Student: The target is MmpS5 from Mycobacteriaceae: GPLGSDDPEPFDPKVVTYEIFGTPGAVVDINYLDLDARTQRVNDVTLPWSITLSTTAPSALAHIVAQGNADHIGCRIIVDGELRVESVSTGVNAQTYCIEKSA

The starting nanobody, numbered sequentially, is: QVQLVESGGGLVQAGGSLRLSCAASGFTFRLSDMYWYRQAPGKEREWVAAISLSGGLTEYADSVKGRFTISRDNAKNTVYLQMNSLKPEDTAVYYCYVYKNGDYWGQGTQVTVSA

The two are predicted to dock like this:
């Protein structure tokens, strides 16, 4: 339009990466919130695994849970290239979860 | 571009030691877990060792536990594999590996352990 240079500049995207790590080749089930707070489920995932999501919202709730047959299982939430939270669990059928309330 | 360059392989007698290095570039090394794999002639590539991004968690295949030690130096973007008490069955090409939105492999370094 005739006012193209006056258009509001969008927010820079917020980039959130979930990572699940642990014993290589272990198979786990993952549940995570996307950046619209909808639960996503991924079953029978071989470690390592990650997903990168983006949003123009100024903040988002980031939450991920993983469980499976691994000696060690861990999660991370990385926001805009910076590690925000990491958790590691051990034991048979261990469960790990990570939450970042203001990603 | 992700690059992984292994070095330190060679010929060694059984019972000897070698230290492998993997120089990494093209990704955020300090935010990446690192892995060593190996492939012997006629066999599938197998996992050997893993180290978490901080170095706080290490894991090993049963066949190398107690003999191999993985370590990293985040200031040098380098991961190491100290291999002690080497056996002929450790003979393989050793590969550095990272998962970062896909699989990335080095070209490998040959380790040959003679009886």

Tutor: All structures and binding effects here are computational predictions, not measurements.

Student: My colleague thinks Tyr35Val/Asn101Trp binds more poorly than the starting nanobody, our reference. Is that true?

Tutor: Yes, it is predicted to bind far worse. Binder Tyr35 rests against target Pro24 and Pro48, while binder Asn101 grazes target Ser50 and Thr52. Valine may lose the ring stacking that prolines favor, but the variant has no reliable pose to check.

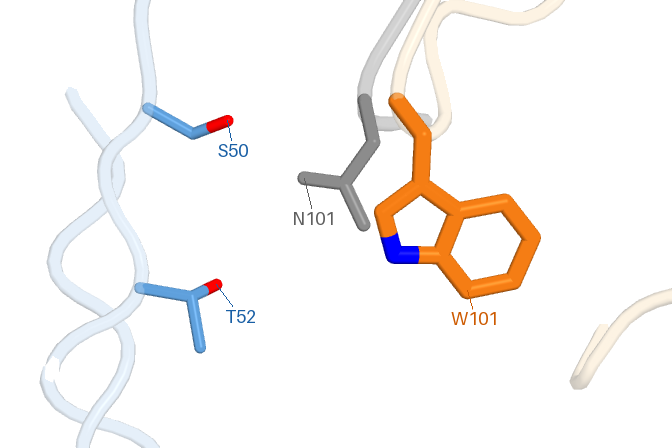
Asn101Trp near target Ser50 and Thr52, with the old side chain gray, the new orange and target residues blue. Only one of the repeated predictions is pictured each time, with dashes for its possible hydrogen bonds; only those that persist from model to model count as bonds in the text.

Student: Is Asp33Gln/Leu57Met worth synthesizing for tighter binding?

Tutor: No, predicted binding is much weaker, with no dependable placement. Binder Asp33 forms a salt bridge with target Arg76, which neutral glutamine cannot keep. Binder Leu57 only brushes target Phe21 and His72, so the lost charge is the likelier cause.

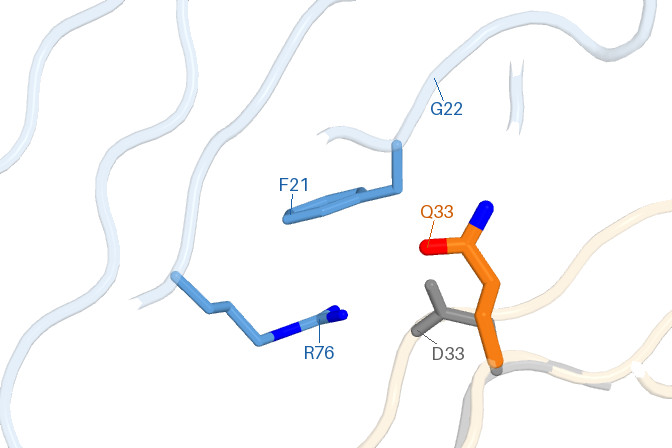
Asp33Gln overlaid on the reference pose, with target Phe21, Gly22 and Arg76.

Student: Does Arg30Lys/Tyr35Asp strengthen or weaken the complex?

Tutor: It weakens the modelled complex greatly, leaving the pose uncertain. Binder position 30, at the fringe near target Glu82, stays positive. Aspartate at 35, however, would put a charge against two nonpolar target prolines, which is probably costly.

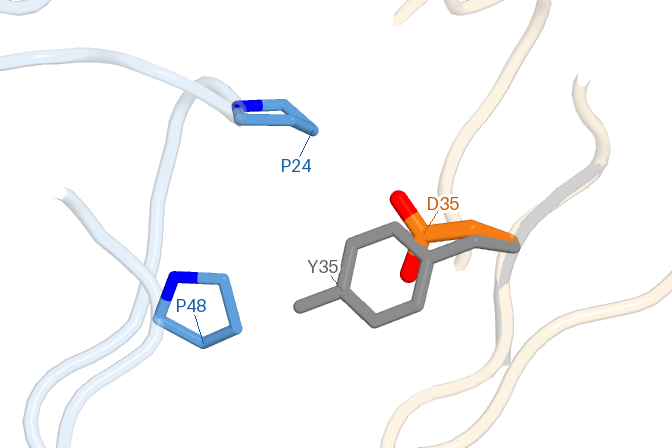
Tyr35Asp overlaid on the reference pose, with target Pro24 and Pro48.

Student: My supervisor asks whether Arg30Phe is a better binder than the reference.

Tutor: No, it is predicted to be far poorer, with no trustworthy pose. Binder Arg30 hardly reaches target Glu82, so contacts explain little. Losing a positive charge near that acid might matter.

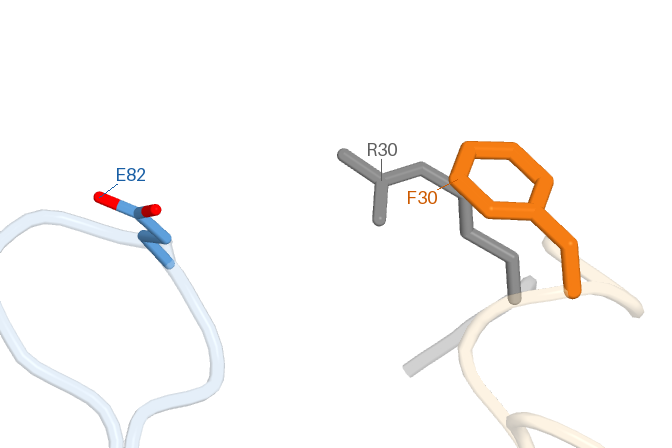
Arg30Phe near target Glu82.

Student: Would you call Ala50Gly/Leu53Gly stronger or weaker?

Tutor: Much weaker by prediction, and its position is unresolved. Binder Leu53 lies against target Arg76, and binder Ala50 grazes target Pro24. Glycines remove those side chains and may loosen CDR2.

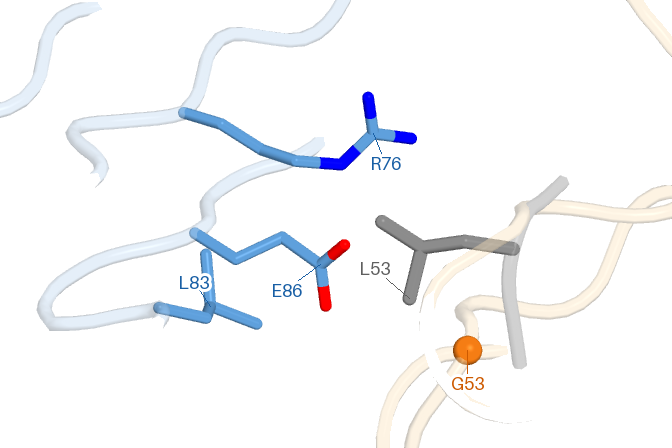
Leu53Gly near target Arg76, Leu83 and Glu86.

Student: Is my colleague right that Tyr35Trp/Leu53Tyr binds more poorly?

Tutor: Yes, far more poorly in the predictions, which settle on no pose. Larger rings may not fit where binder Tyr35 meets the target prolines or binder Leu53 meets target Arg76. Either mutation could be responsible.

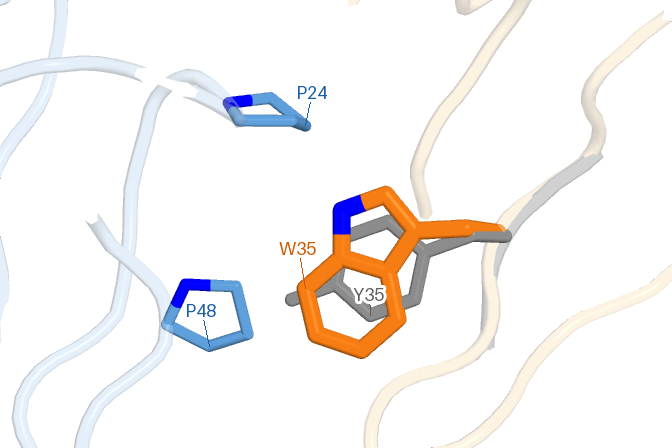
Tyr35Trp overlaid on the reference pose, with target Pro24 and Pro48.

Student: Would Arg30Lys/Tyr97Met be worth making?

Tutor: Likely yes: predicted binding improves greatly, and it becomes the reference. The old side chains only skim target Glu82 and Pro48, respectively, and neither replacement makes a lasting contact. Binder Leu57 now packs against target Phe21, so the benefit may be indirect, and neither mutation can be credited alone.

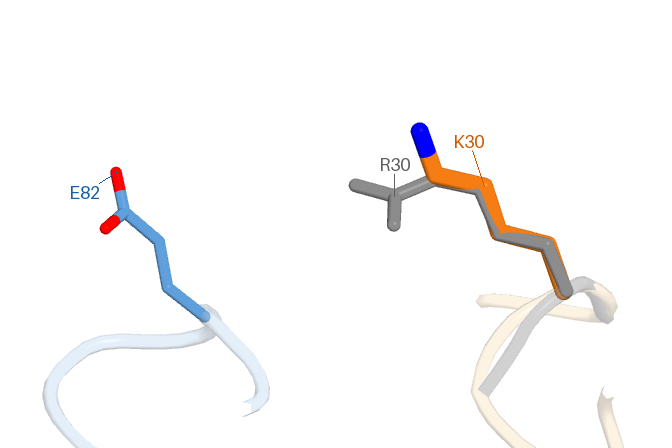
Arg30Lys near target Glu82.

Student: What does Asp33Glu/Ala50Phe/Tyr99Gln do to the complex?

Tutor: It weakens it sharply in the model, with no credible pose. Binder Tyr99 covers target Pro48, Trp49 and Ser50, and glutamine lacks its broad ring. Glutamate may also misplace the charge facing target Arg76, while phenylalanine may crowd target Pro24.

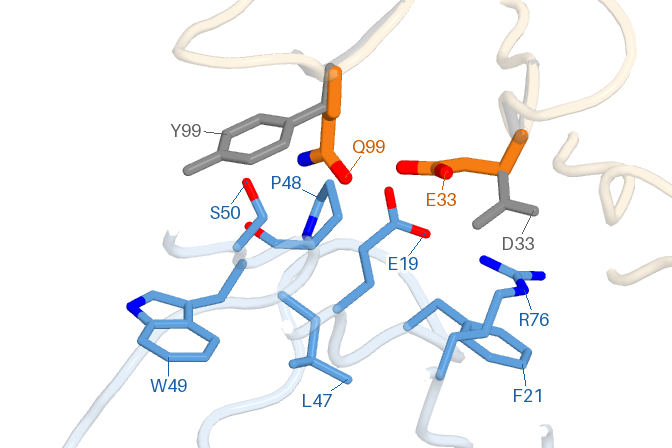
Tyr99Gln and Asp33Glu overlaid on the reference pose, with target residues including Pro48, Trp49 and Arg76.

Student: Is Tyr35Leu/Leu57Arg/Tyr99Asn the better binder?

Tutor: No, it is computed to be far poorer and cannot be placed reliably. Both binder tyrosines flanking target Pro48 go, and a charge replaces the leucine against target Phe21 and His72. Each could disrupt nonpolar packing.

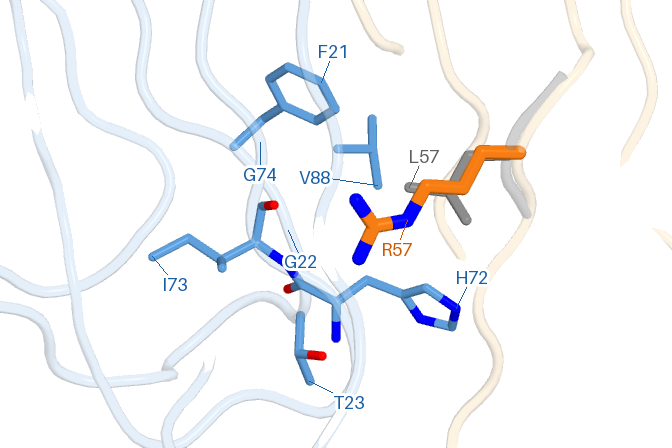
Leu57Arg overlaid on the reference pose, with target residues including Phe21, His72 and Val88.

Student: With Asp33Trp/Ala50Ile/Tyr99Gln, is binding stronger or weaker?

Tutor: Much weaker, as predicted, and the pose is undetermined. The variant gives up the acid facing target Arg76 and the ring against target Trp49, while adding bulk near target Pro24. These effects cannot be separated.

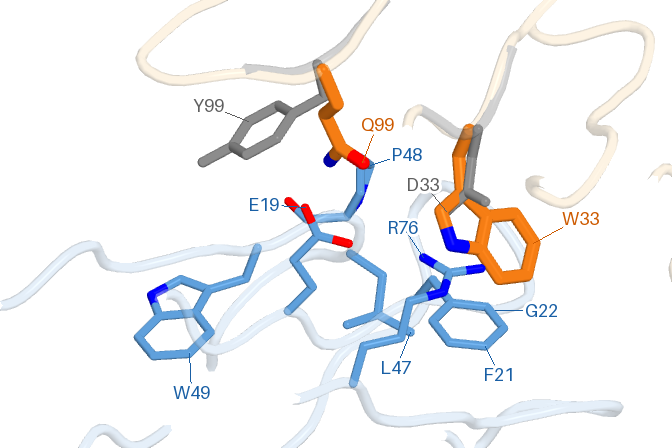
Tyr99Gln and Asp33Trp overlaid on the reference pose, with target residues including Phe21, Trp49 and Arg76.

Student: My colleague expects poorer binding from Leu57Ile/Tyr99Arg. Do you agree?

Tutor: Yes, predicted binding falls steeply, without a convincing pose. Isoleucine stays hydrophobic but branches earlier, perhaps fitting target Phe21 and His72 less well. Arginine puts a flexible, charged chain where tyrosine covers target Pro48 and Trp49.

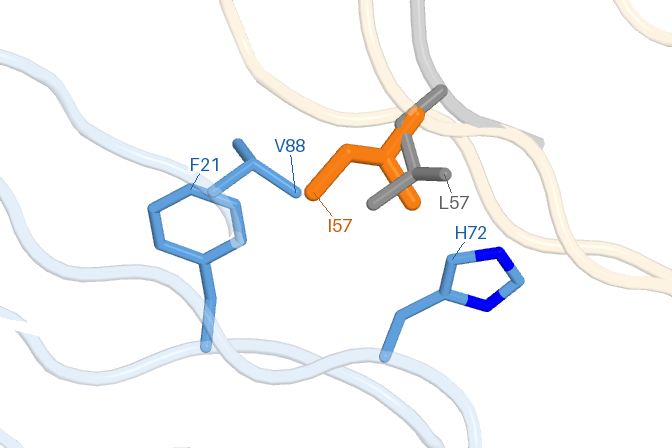
Leu57Ile near target Phe21, His72 and Val88.

Student: Is Asp33Tyr worth synthesizing?

Tutor: No, it is expected to bind far worse, with no settled pose. This mutation alone trades the salt bridge to target Arg76 for a bulky neutral ring, suggesting that charge, size or both matter here.

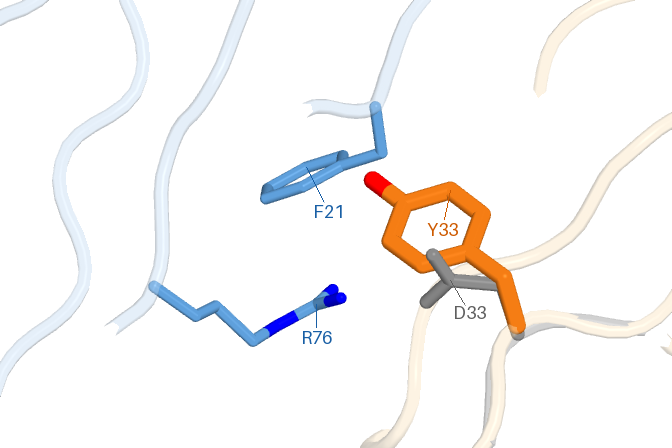
Asp33Tyr overlaid on the reference pose, with target Phe21 and Arg76.

Student: Does Glu59Asn/Tyr99Ile strengthen or weaken the complex?

Tutor: It weakens it greatly by prediction, and no pose is secure. Binder Glu59 hydrogen-bonds to target Thr23 and His72, though it sits near the like-charged target Asp71. Asparagine may fall short of those partners, and isoleucine at 99 loses the aromatic face.

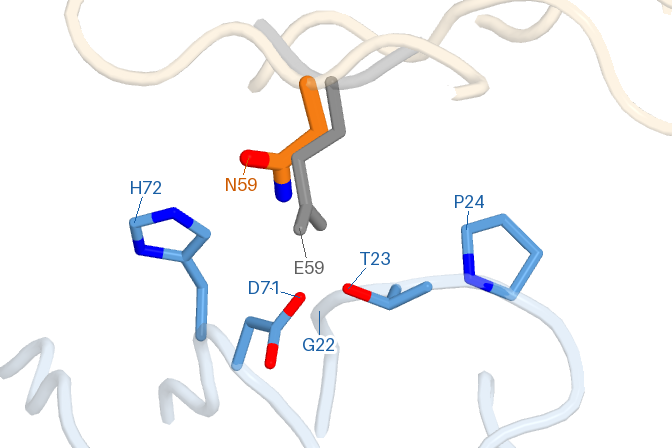
Glu59Asn near target Thr23, Asp71 and His72.

Student: Does Asp33Asn/Tyr35Asp beat the reference?

Tutor: No, it is modelled as far poorer, with its placement in doubt. Asparagine keeps aspartate's shape but cannot form the salt bridge to target Arg76, and the new acid would face the target prolines. Both are plausible liabilities.

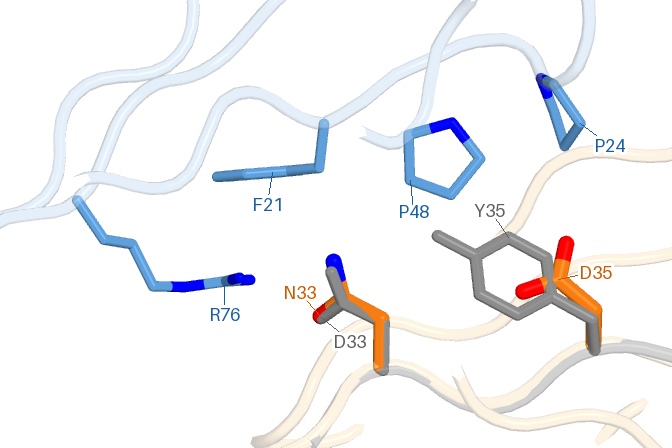
Asp33Asn and Tyr35Asp overlaid on the reference pose, with target Phe21, Pro24, Pro48 and Arg76.

Student: Would Gly55Leu/Gly56Lys/Glu59Pro be stronger or weaker?

Tutor: Stronger by prediction, so it becomes the reference. Neither binder glycine holds a steady contact, nor does the new Leu55, but Lys56 forms a salt bridge with target Glu86 and packs on target Val88. Binder Pro59 gives up glutamate's hydrogen bonds, yet keeps contact with target His72 and removes the charge near target Asp71.

Binder Ser52, Ser54 and Leu57 also gain contacts with target Phe21, Glu86 and Val88, respectively. Better charge matching and a reseated CDR2 may both contribute.

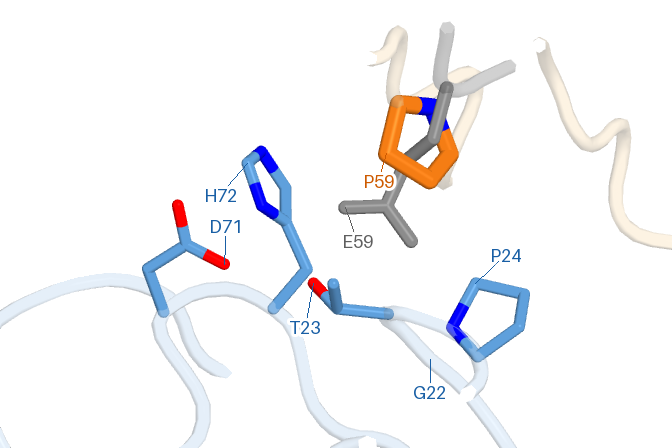
Glu59Pro near target Thr23, Asp71 and His72.

Student: Is it true that Ser52Met/Leu57Ala/Pro59Glu binds more poorly?

Tutor: Yes, far more poorly in the model, and the pose shifts. Binder Ala57 loses leucine's hold on target Phe21, His72 and Val88, and binder Met52 only grazes Phe21, where serine fits closely. Binder Glu59 touches target His72 without regaining its hydrogen bonds.

Binder Trp47 and Lys56 lose their packing on target Thr23 and Val88. Binder Lys100 and Asn101 gain polar links to target Glu19 and Ser50, but these apparently cannot compensate.

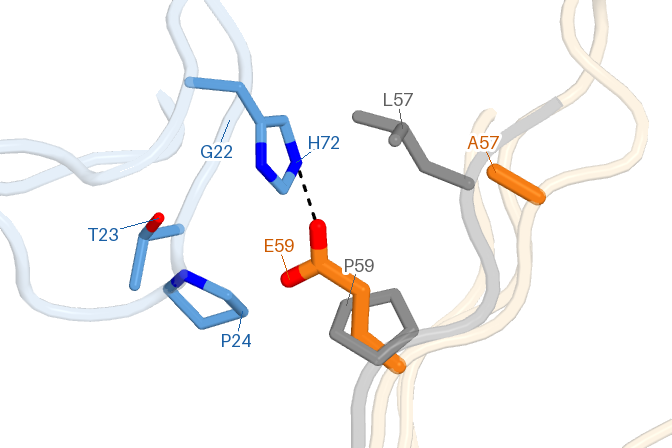
Leu57Ala and Pro59Glu, with the old binder overlaid on the new pose, near target Gly22, Thr23, Pro24 and His72.

Student: Should I synthesize Asp33Glu for tighter binding?

Tutor: No, predicted binding is far worse, with no reliable pose. Binder Asp33 touches target Phe21 while pairing with target Arg76. Glutamate keeps the charge but adds a carbon, so length seems to matter too.

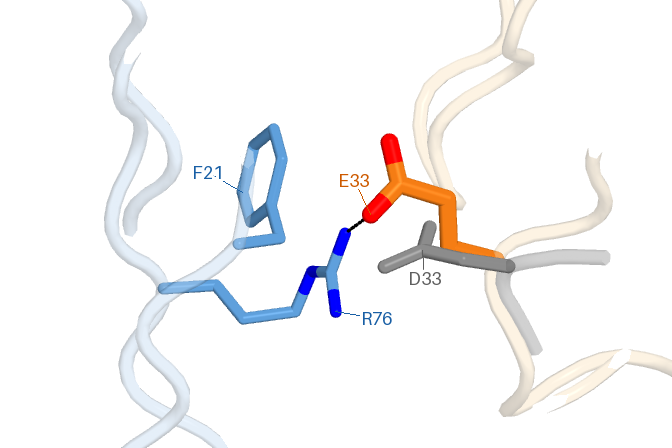
Asp33Glu near target Phe21 and Arg76.

Student: Does Leu57Phe/Tyr99Trp strengthen or weaken the complex?

Tutor: It weakens the computed complex greatly. Binder Phe57 keeps target Phe21 and His72 but exchanges Val88 for Gly22. Binder Trp99 still covers target Pro48 and Trp49, and hydrogen-bonds to target Ser50. However, binder Trp47, Ser52 and Lys56 lose their packing on target Thr23, Phe21 and Val88, respectively. The larger rings may push their neighbors away.

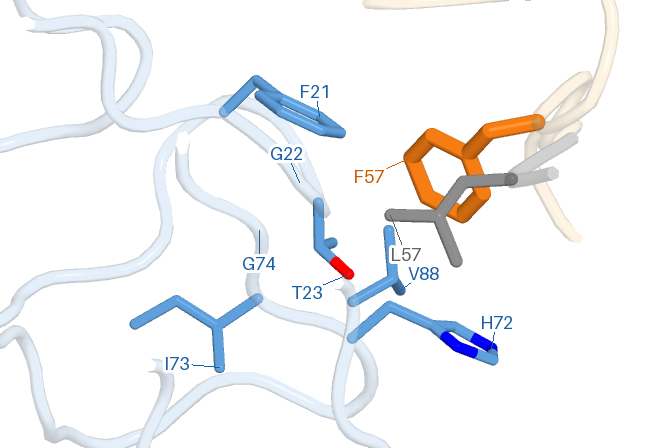
Leu57Phe near target residues including Phe21, Gly22, His72 and Val88.

Student: My supervisor asks whether Thr58Ile improves on the reference.

Tutor: Yes, it is predicted to bind better and becomes the reference. Neither side chain steadily touches the target, so direct contacts do not explain the gain. Isoleucine might help position binder Leu57 and Pro59 on either side.

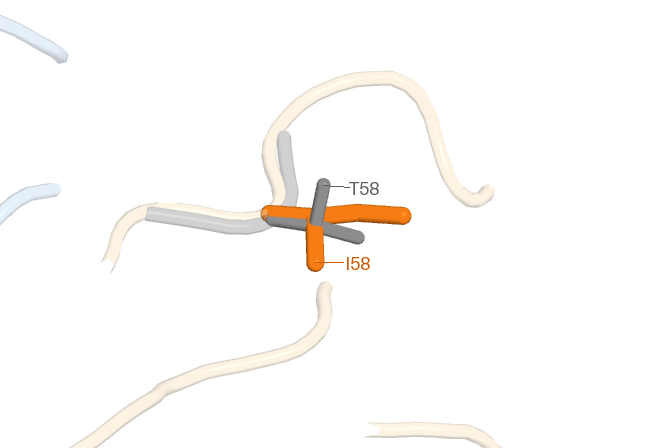
Thr58Ile, with no target residue close enough to draw.

Student: Which design comes out best overall?

Tutor: The one carrying Arg30Lys/Gly55Leu/Gly56Lys/Thr58Ile/Glu59Pro/Tyr97Met. It has a confidently modelled interface and is predicted to bind far better than the start.

Its sequence is: QVQLVESGGGLVQAGGSLRLSCAASGFTFKLSDMYWYRQAPGKEREWVAAISLSLKLIPYADSVKGRFTISRDNAKNTVYLQMNSLKPEDTAVYYCMVYKNGDYWGQGTQVTVSA

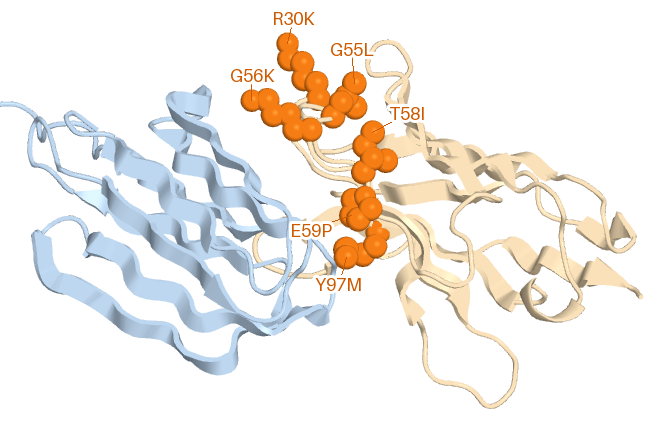
The final complex, with the target pale blue, the binder pale orange and the mutated side chains as orange spheres.

Student: What does this target want from a binder?

Tutor: The predictions favor a short acid, Asp33, facing target Arg76, with binder Leu53 alongside. They favor binder Tyr35 against target Pro24 and Pro48, and binder Tyr99 over target Pro48, Trp49 and Ser50. Binder Trp47 and Ala50 complete the packing around target Pro24, and binder Asn101 hydrogen-bonds to target Ser50.

In CDR2, they favor a medium hydrophobic side chain, Leu57, against target Phe21, His72, Ile73 and Val88, with small Ser52 and uncharged Pro59 nearby. Binder Ser54 hydrogen-bonds to target Glu86, and binder Lys56 packs on target Val88, though its salt bridge is absent from the final model.

They disfavor lengthening or neutralizing binder Asp33 and placing phenylalanine at binder position 30. Replacing either interface tyrosine, or putting charge or larger rings on the nonpolar patches, also fares badly, although that evidence comes from combined mutations.